# Substitutions in a minibinder against a GTP-dependent dephospho-CoA kinase

The target was the GTP-dependent dephospho-CoA kinase, or possibly one domain of it, from an unclassified Candidatus Hadarchaeia organism.

Target sequence: MLELPEEVRPLLKRPLGQLFPNVAAAIERLRQLHPSRLIAVGDVVTADLLEAGLRPDVAVVDMKVMRLPVDEKTKRAVEAFEATVVRVKNQAGSITPELREALEAAKPPLKIVVEGEEDLATLPAVLSAPLGSAVVYGQPGEGLVLVEVTEPKRREFEMLLKQFKTSR

Starting binder sequence: MMTLREARERLEEAERHGHDVSIAYLLLELLIARAKRRGESDEVPMDEEDNEFFEEWFEESLAAQ

Predicted complex (target, then binder):
Amino acid sequence: MLELPEEVRPLLKRPLGQLFPNVAAAIERLRQLHPSRLIAVGDVVTADLLEAGLRPDVAVVDMKVMRLPVDEKTKRAVEAFEATVVRVKNQAGSITPELREALEAAKPPLKIVVEGEEDLATLPAVLSAPLGSAVVYGQPGEGLVLVEVTEPKRREFEMLLKQFKTSR
Amino acid sequence: MMTLREARERLEEAERHGHDVSIAYLLLELLIARAKRRGESDEVPMDEEDNEFFEEWFEESLAAQ
């Protein structure tokens, strides 16, 4: 199991790719990109993609929506997304072997339902994805982040993961 | 082995040529902070693993053009 060290946490609080205010702002870029694989991390970004008519190949969600009315719409959209479902455990501040293996073995369309927190799943999502893939995730209070999976981007994410602590 | 100062200079050059250096810069800042805690300057050569990361990152960034 990989655990996020405190000195690395600030690096992950900034956008790890191109920041857009919302899915509508990113949709033209996503369509131009024609990604080999589209991976969505987070319930809200997954729901927003689906509403915009973009179907992720892999969605990583926790299904723990807030009790606001908009949260119910998000929950329904994610529930209605037809895909194979795989359930994994992933506690906060960690990247578990279950999560990594589910991403590595992904056969689209796939919905990975995380028991715990899915925030850090962007890292193994980028590393498991073919070159030319796109990984999108929500940046709280700022919008949507798009990570294009290129050789140097994978190199950066590999180095980020090497900073994590291995535990049992 | 490249020093941390040399890596910074090369990242600044890559940025001037339009490359996205934001994550590589953050990683470099982490390495500089670690060196500073050890009482070392940015003139210290990187270890082999860190040096390989930056050398390959620079090579791959150029090839992605």

All structures and outcomes here were computed rather than measured, and real binding may differ.

## I23V and M46V

With I23V and M46V, the binder was predicted to bind more avidly than the starting design. In the binder's second helix, Val23 lay against the target's Leu16, Glu156 and Leu160, as isoleucine had, while neighboring Ala24 gained a backbone hydrogen bond to Glu156. The smaller side chain may have let the helix settle closer. Loop position 46 had no lasting target contact either way, though its effect could not be separated. This variant became the parent, the best design so far and the basis for further substitutions.

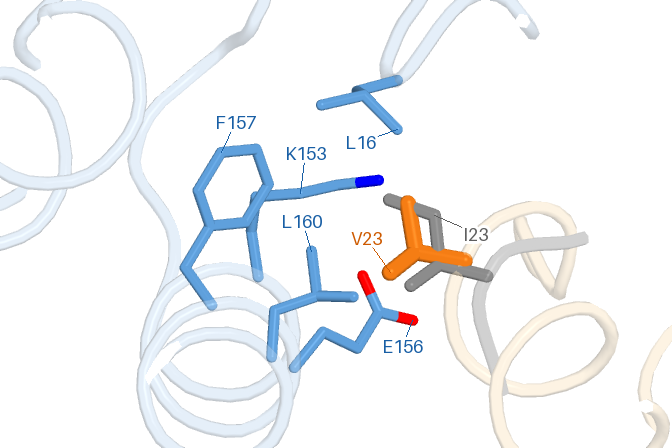
I23V near the target's Leu16, Glu156 and Leu160, with the old side chain gray, the new one orange and target residues blue. These views use one predicted model apiece and draw its polar contacts as dashes; the discussion ignores those that don't recur across predictions.

## R37Y and W57Y

Introduced together, R37Y and W57Y were a large setback for predicted binding. Arg37, in the binder's second helix, had formed a salt bridge with the target's Glu7, which uncharged tyrosine did not replace. In the third helix, Tyr57 kept tryptophan's packing against the target's Pro152 and Glu156 and its hydrogen bond to Glu156. The lost charge pair was the more visible explanation, but the smaller ring may also have mattered. The parent was kept.

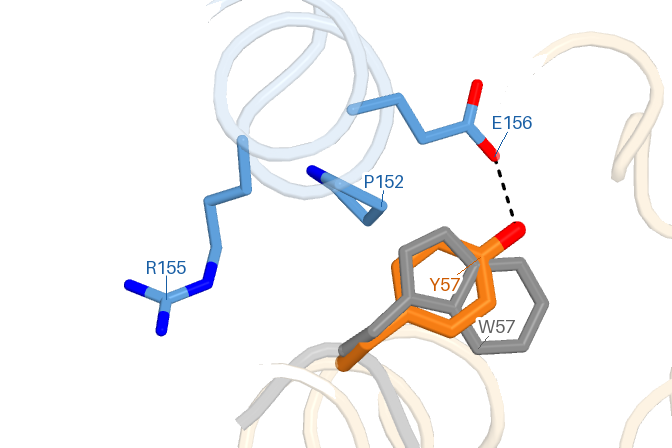
W57Y beside the target's Pro152, Arg155 and Glu156.

## E60W

E60W seemed to enhance affinity in the model. Glu60, in the binder's third helix, had formed a salt bridge with the target's Arg155 but also sat near the like-charged Glu151. Tryptophan packed against both, and against Pro152, as glutamate had. A broad, neutral ring probably covered this patch better while removing the repulsion.

Elsewhere, the binder's Glu49 gained packing against the target's Lys162, while the Ala24 hydrogen bond and some packing by the binder's Glu56 and Trp57 disappeared. E60W was carried forward.

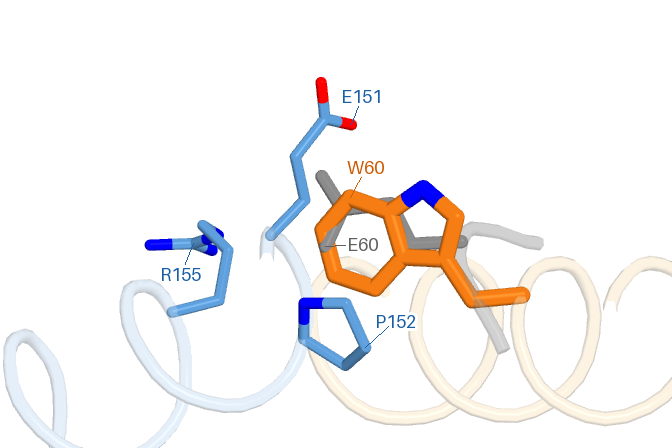
E60W with the target's Glu151, Pro152 and Arg155.

## S22E and L27I

Compared with the parent, the variant with S22E and L27I was predicted to have reduced affinity. In the binder's second helix, Ser22 had only grazed the target, whereas Glu22 formed a salt bridge with its Arg14. Leu27 had rested on the target's Met159 and Leu160, but isoleucine, which branches closer to the backbone, reached only Met159. The lost hydrophobic contact may have outweighed the new charge pair. Neither substitution was retained.

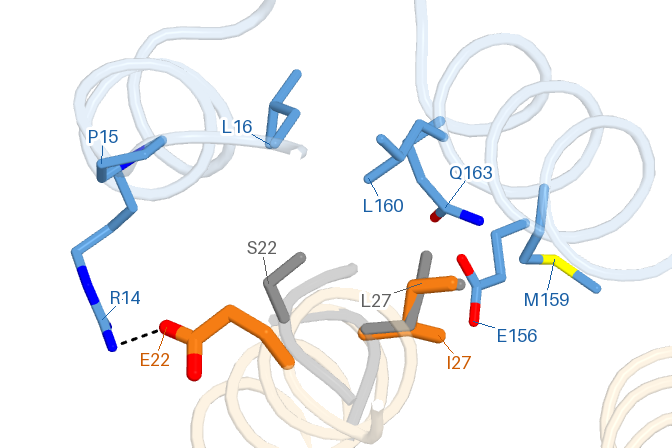
L27I and S22E near the target's Arg14, Met159 and Leu160.

## D20E and W60M

With D20E and W60M, the binder was expected to hold the target less tightly. The binder's loop residue 20 kept its salt bridge with the target's Lys153, but the longer glutamate also approached the negative charge of Glu156. Met60 touched the same target residues as tryptophan, though with a narrower, more flexible side chain, and the binder's Glu49 lost its packing against Lys162. Repulsion, poorer coverage or both could have been responsible. The parent stayed.

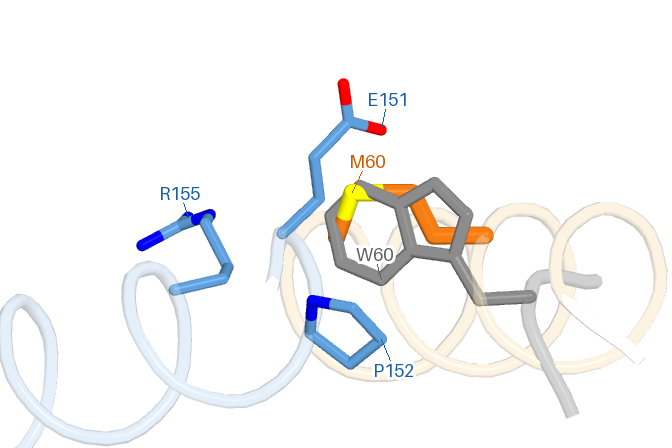
W60M against the target's Glu151, Pro152 and Arg155.

## W60D and L62A

The pairing of W60D with L62A was a setback for computed binding. Asp60 restored a salt bridge with the target's Arg155 but packed only against Pro152, and the binder's Glu49 again lost its packing against Lys162. Position 62, also in the third helix, made no stable target contact as leucine or alanine. The result suggested that covering this patch mattered more than pairing with its arginine. Both substitutions were dropped.

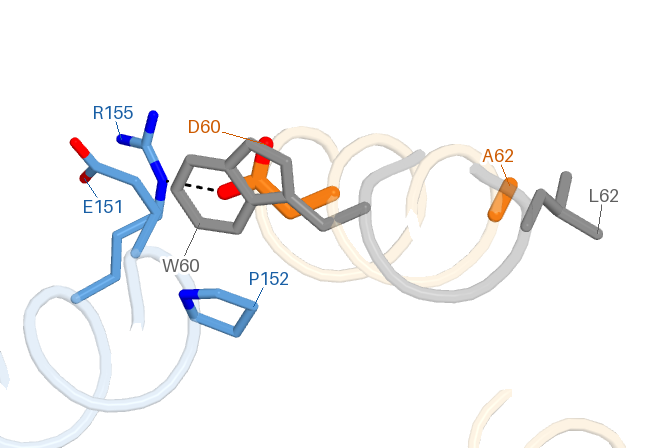
The W60D and L62A variant near the target's Glu151, Pro152 and Arg155.

## L27R and E49I

L27R and E49I appeared to diminish predicted affinity greatly. The model could not place this variant reliably, so its contacts were unknown. Arginine put a charge where the binder's Leu27 had met the target's nonpolar Met159 and Leu160, and isoleucine removed the third-helix carboxylate that had paired with the target's Lys162. Either could have destabilized the complex, and the parent was kept.

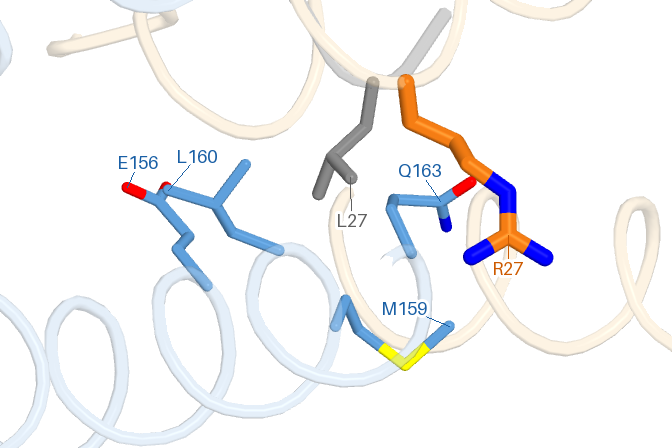
L27R with the target's Glu156, Met159, Leu160 and Gln163.

## L27S

Relative to the parent, L27S alone was predicted to reduce affinity sharply. Serine still touched the target's Met159 but exchanged packing against Leu160 for a hydrogen bond to its backbone. The binder's Val23 and Ala24 gained backbone hydrogen bonds to the target's Glu156, and Val23 reached Phe157, while Trp57 lost its hydrogen bond to Glu156.

The added polar contacts apparently could not replace leucine's nonpolar bulk, probably because forming a hydrogen bond largely just repays the cost of removing water from its partners. Leu27 stayed.

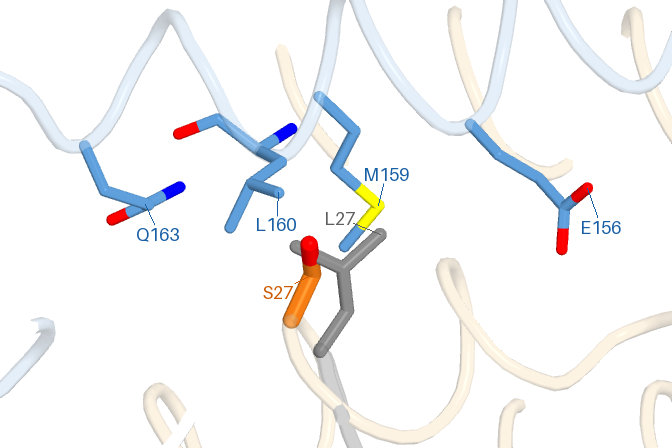
L27S beside the target's Glu156, Met159 and Leu160.

## V23G, L26E and E56S

With V23G, L26E and E56S, the binder was expected to bind far less avidly. No trustworthy arrangement of the complex emerged. Glycine removed the side chain that had met the target's Leu16 and Leu160, and it also tends to weaken helices. Glutamate introduced charge where the binder's Leu26 had packed against the target's Leu11 and Arg14, while serine gave up Glu56's salt bridge with the target's Arg155. The loss could not be assigned to any one substitution, and none was kept.

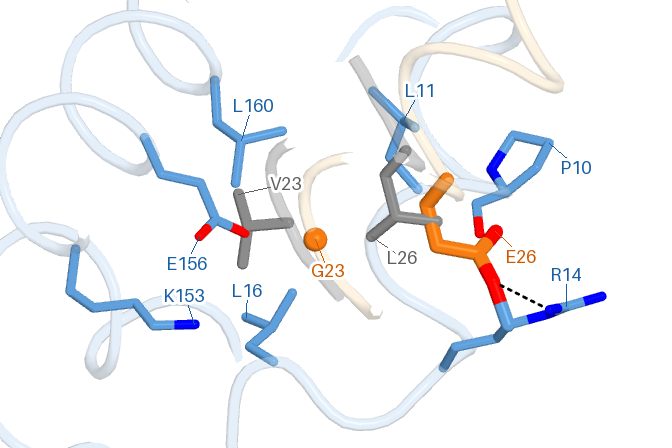
V23G and L26E near the target's Leu11, Arg14, Leu16 and Leu160.

## Y25A, L26I and A33R

Introduced into the binder's second helix, Y25A, L26I and A33R improved predicted binding. Ile26 preserved leucine's packing against the target's Leu11 and Arg14, and position 25 remained without a steady partner. Arg33, unlike the noncontacting alanine, approached the target's Arg14, ordinarily an unfavorable pairing of charges. The binder's Glu29 traded a salt bridge with Arg14 for packing against Leu11. These contacts did not clearly explain the gain. All three substitutions entered the parent.

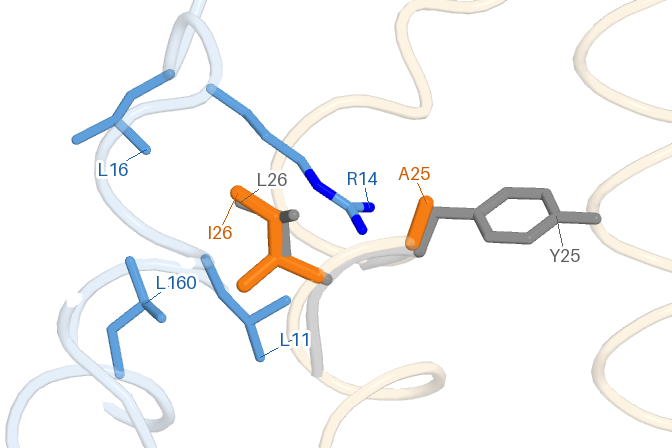
L26I and Y25A near the target's Leu11, Arg14 and Leu16.

## E29A and R34L

E29A and R34L seemed to weaken modelled affinity severely. In the binder's second helix, Ala29 only brushed the target's Leu11, where glutamate had packed. Leu34 lost both of arginine's interactions, a salt bridge with the target's Glu7 and a hydrogen bond to Gln163. A new hydrogen bond from the binder's Arg33 to the Glu7 backbone apparently did not compensate. The parent was unchanged.

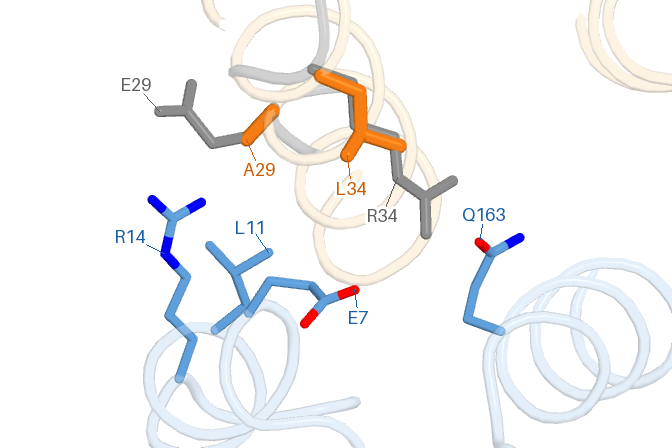
R34L and E29A with the target's Glu7, Leu11 and Gln163.

## I26M and L27F

Against the parent, I26M and L27F were predicted to lower affinity substantially. Met26 kept the contacts with the target's Leu11 and Arg14 and added Leu16. Phe27 still touched Met159 but met Gln163 in place of Leu160. The binder's Glu29 returned from the target's Leu11 to its salt bridge with Arg14, and the binder's Leu30 lost contact with the target's Val8. The longer side chains may have shifted the helix, suggesting that shape mattered as well as hydrophobicity. Neither was adopted.

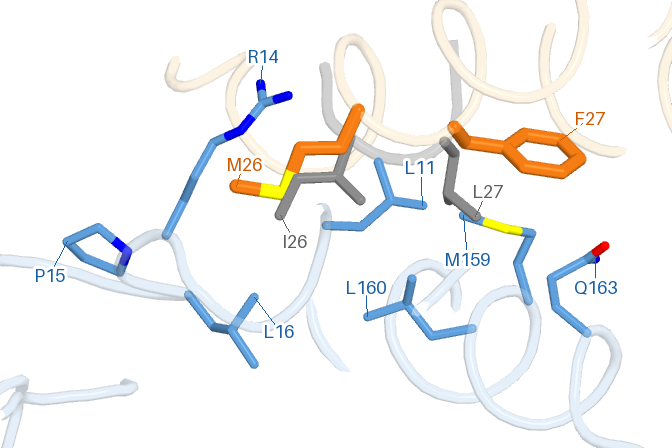
I26M and L27F near the target's Leu11, Leu16, Met159 and Gln163.

## L31F and E56Q

With L31F and E56Q, the binder was expected to bind much more weakly. In its second helix, Leu31 had made no persistent target contact, and phenylalanine only skimmed the target's Gln163. Gln56 replaced the salt bridge with the target's Arg155 with a hydrogen bond. These modest changes did not readily explain so large a drop. The parent was retained.

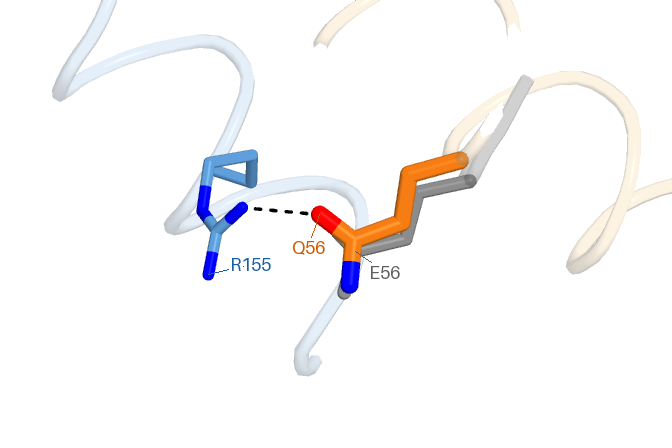
E56Q, from the variant also carrying L31F, beside the target's Arg155.

## R33K and R34Q

Together, R33K and R34Q were a setback for predicted binding. Lys33 no longer crowded the charge of the target's Arg14 and lightly touched Leu11, while the binder's Glu29 regained its salt bridge with Arg14. Shorter, neutral Gln34 made only glancing contact with the target's Glu7 and Gln163, losing arginine's salt bridge and hydrogen bond. Both variants lacking Arg34 had thus fared poorly, although neither isolated it. Both arginines stayed.

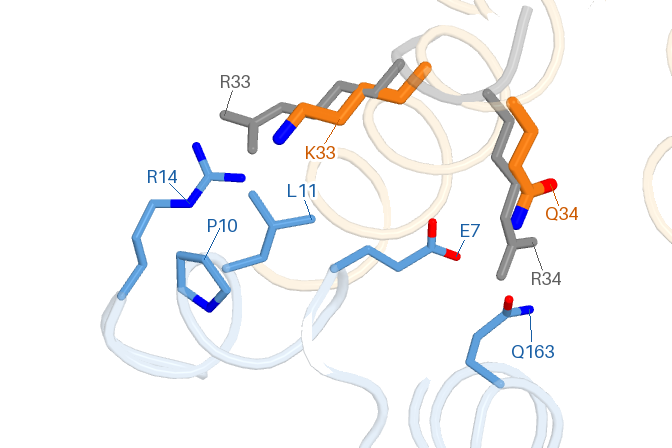
R34Q and R33K near the target's Glu7, Arg14 and Gln163.

## E56Q

On its own, E56Q seemed to leave computed affinity about the same. Glutamine lost the salt bridge with the target's Arg155 and formed no stable replacement, so this charge pair apparently contributed little. That pointed to L31F, alone or in combination, as the cause of the earlier drop, perhaps through disturbed packing within the binder. The parent kept Glu56.

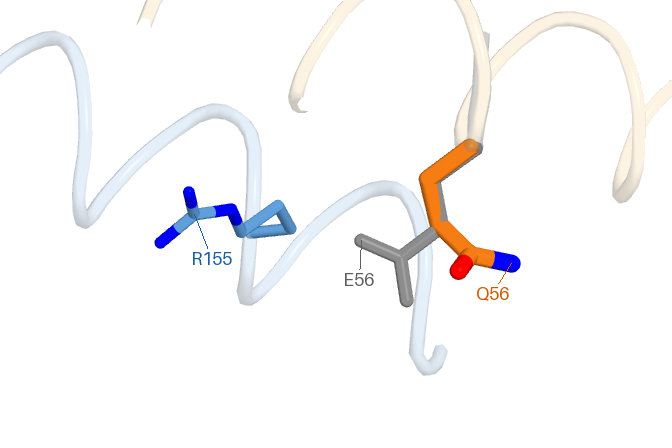
E56Q beside the target's Arg155.

## V23Y, I26F and E56F

Compared with the parent, the variant with V23Y, I26F and E56F was predicted to have far lower affinity. Its position on the target was too uncertain to assign contacts. The binder's Val23 had fitted against the target's Leu16, Glu156, Phe157 and Leu160, and Ile26 against Leu11 and Arg14, so aromatic rings may have overfilled these sites. Phe56 also removed the charge that had paired with the target's Arg155. None was carried forward.

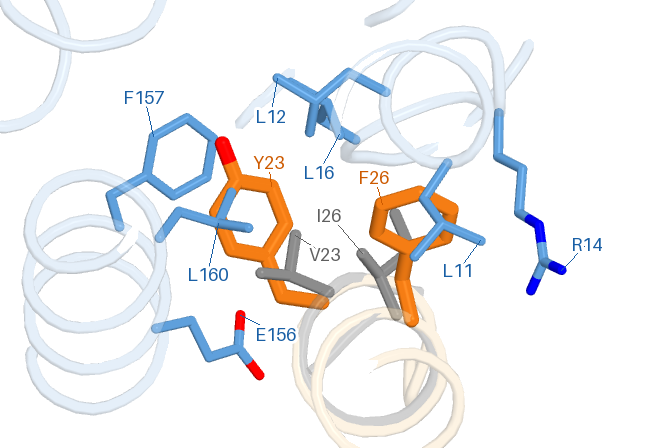
V23Y and I26F, with the variant laid onto the parent's pose, near the target's Leu11, Leu16, Phe157 and Leu160.

## The resulting design and what the predictions favored

The best design carried I23V, Y25A, L26I, A33R, M46V and E60W. It was predicted to bind far better than the starting design, with a confidently modelled interface.

Final binder sequence: MMTLREARERLEEAERHGHDVSVAAILLELLIRRAKRRGESDEVPVDEEDNEFFEEWFEWSLAAQ

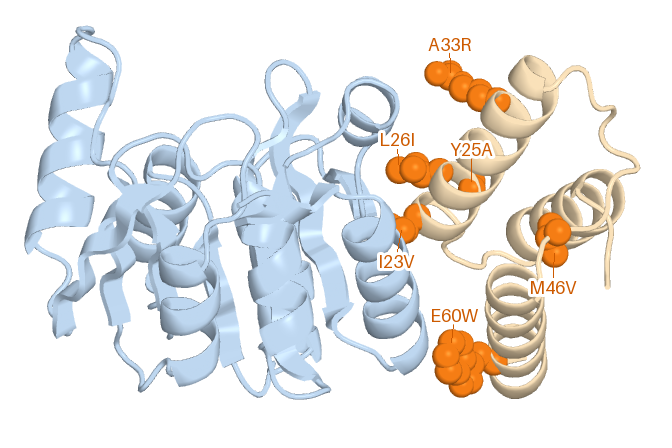
The final complex, with the target pale blue, the binder pale orange and side chains that differ from the start as orange spheres.

The predictions favored closely fitted aliphatic side chains along the binder's second helix: Val23 against the target's Leu16, Phe157 and Leu160, Ile26 against Leu11 and Arg14, and Leu27 across Met159 and Leu160. Leu30 extended this stripe to the target's Val8 and Leu11 but was never varied. On the third helix they favored aromatics, especially Trp60 over the target's Glu151, Pro152 and Arg155, alongside Trp57 at Glu156 and the untested Phe53 at Met159.

Around this core, the preferred designs kept complementary charges: the binder's Arg34 and Arg37 at the target's Glu7, Asp20 at Lys153, and Glu49 at Lys162. These were changed only in combinations, so their individual importance remained uncertain, while the charge on the binder's Glu56 appeared dispensable.

The predictions argued against polar or aromatic replacements at binder positions 23, 26 and 27, a bulky ring at 31, an acidic residue at 60, and losing the arginines facing the target's Glu7. Above all, they favored preserving well-fitted nonpolar packing over exchanging it for extra hydrogen bonds or salt bridges.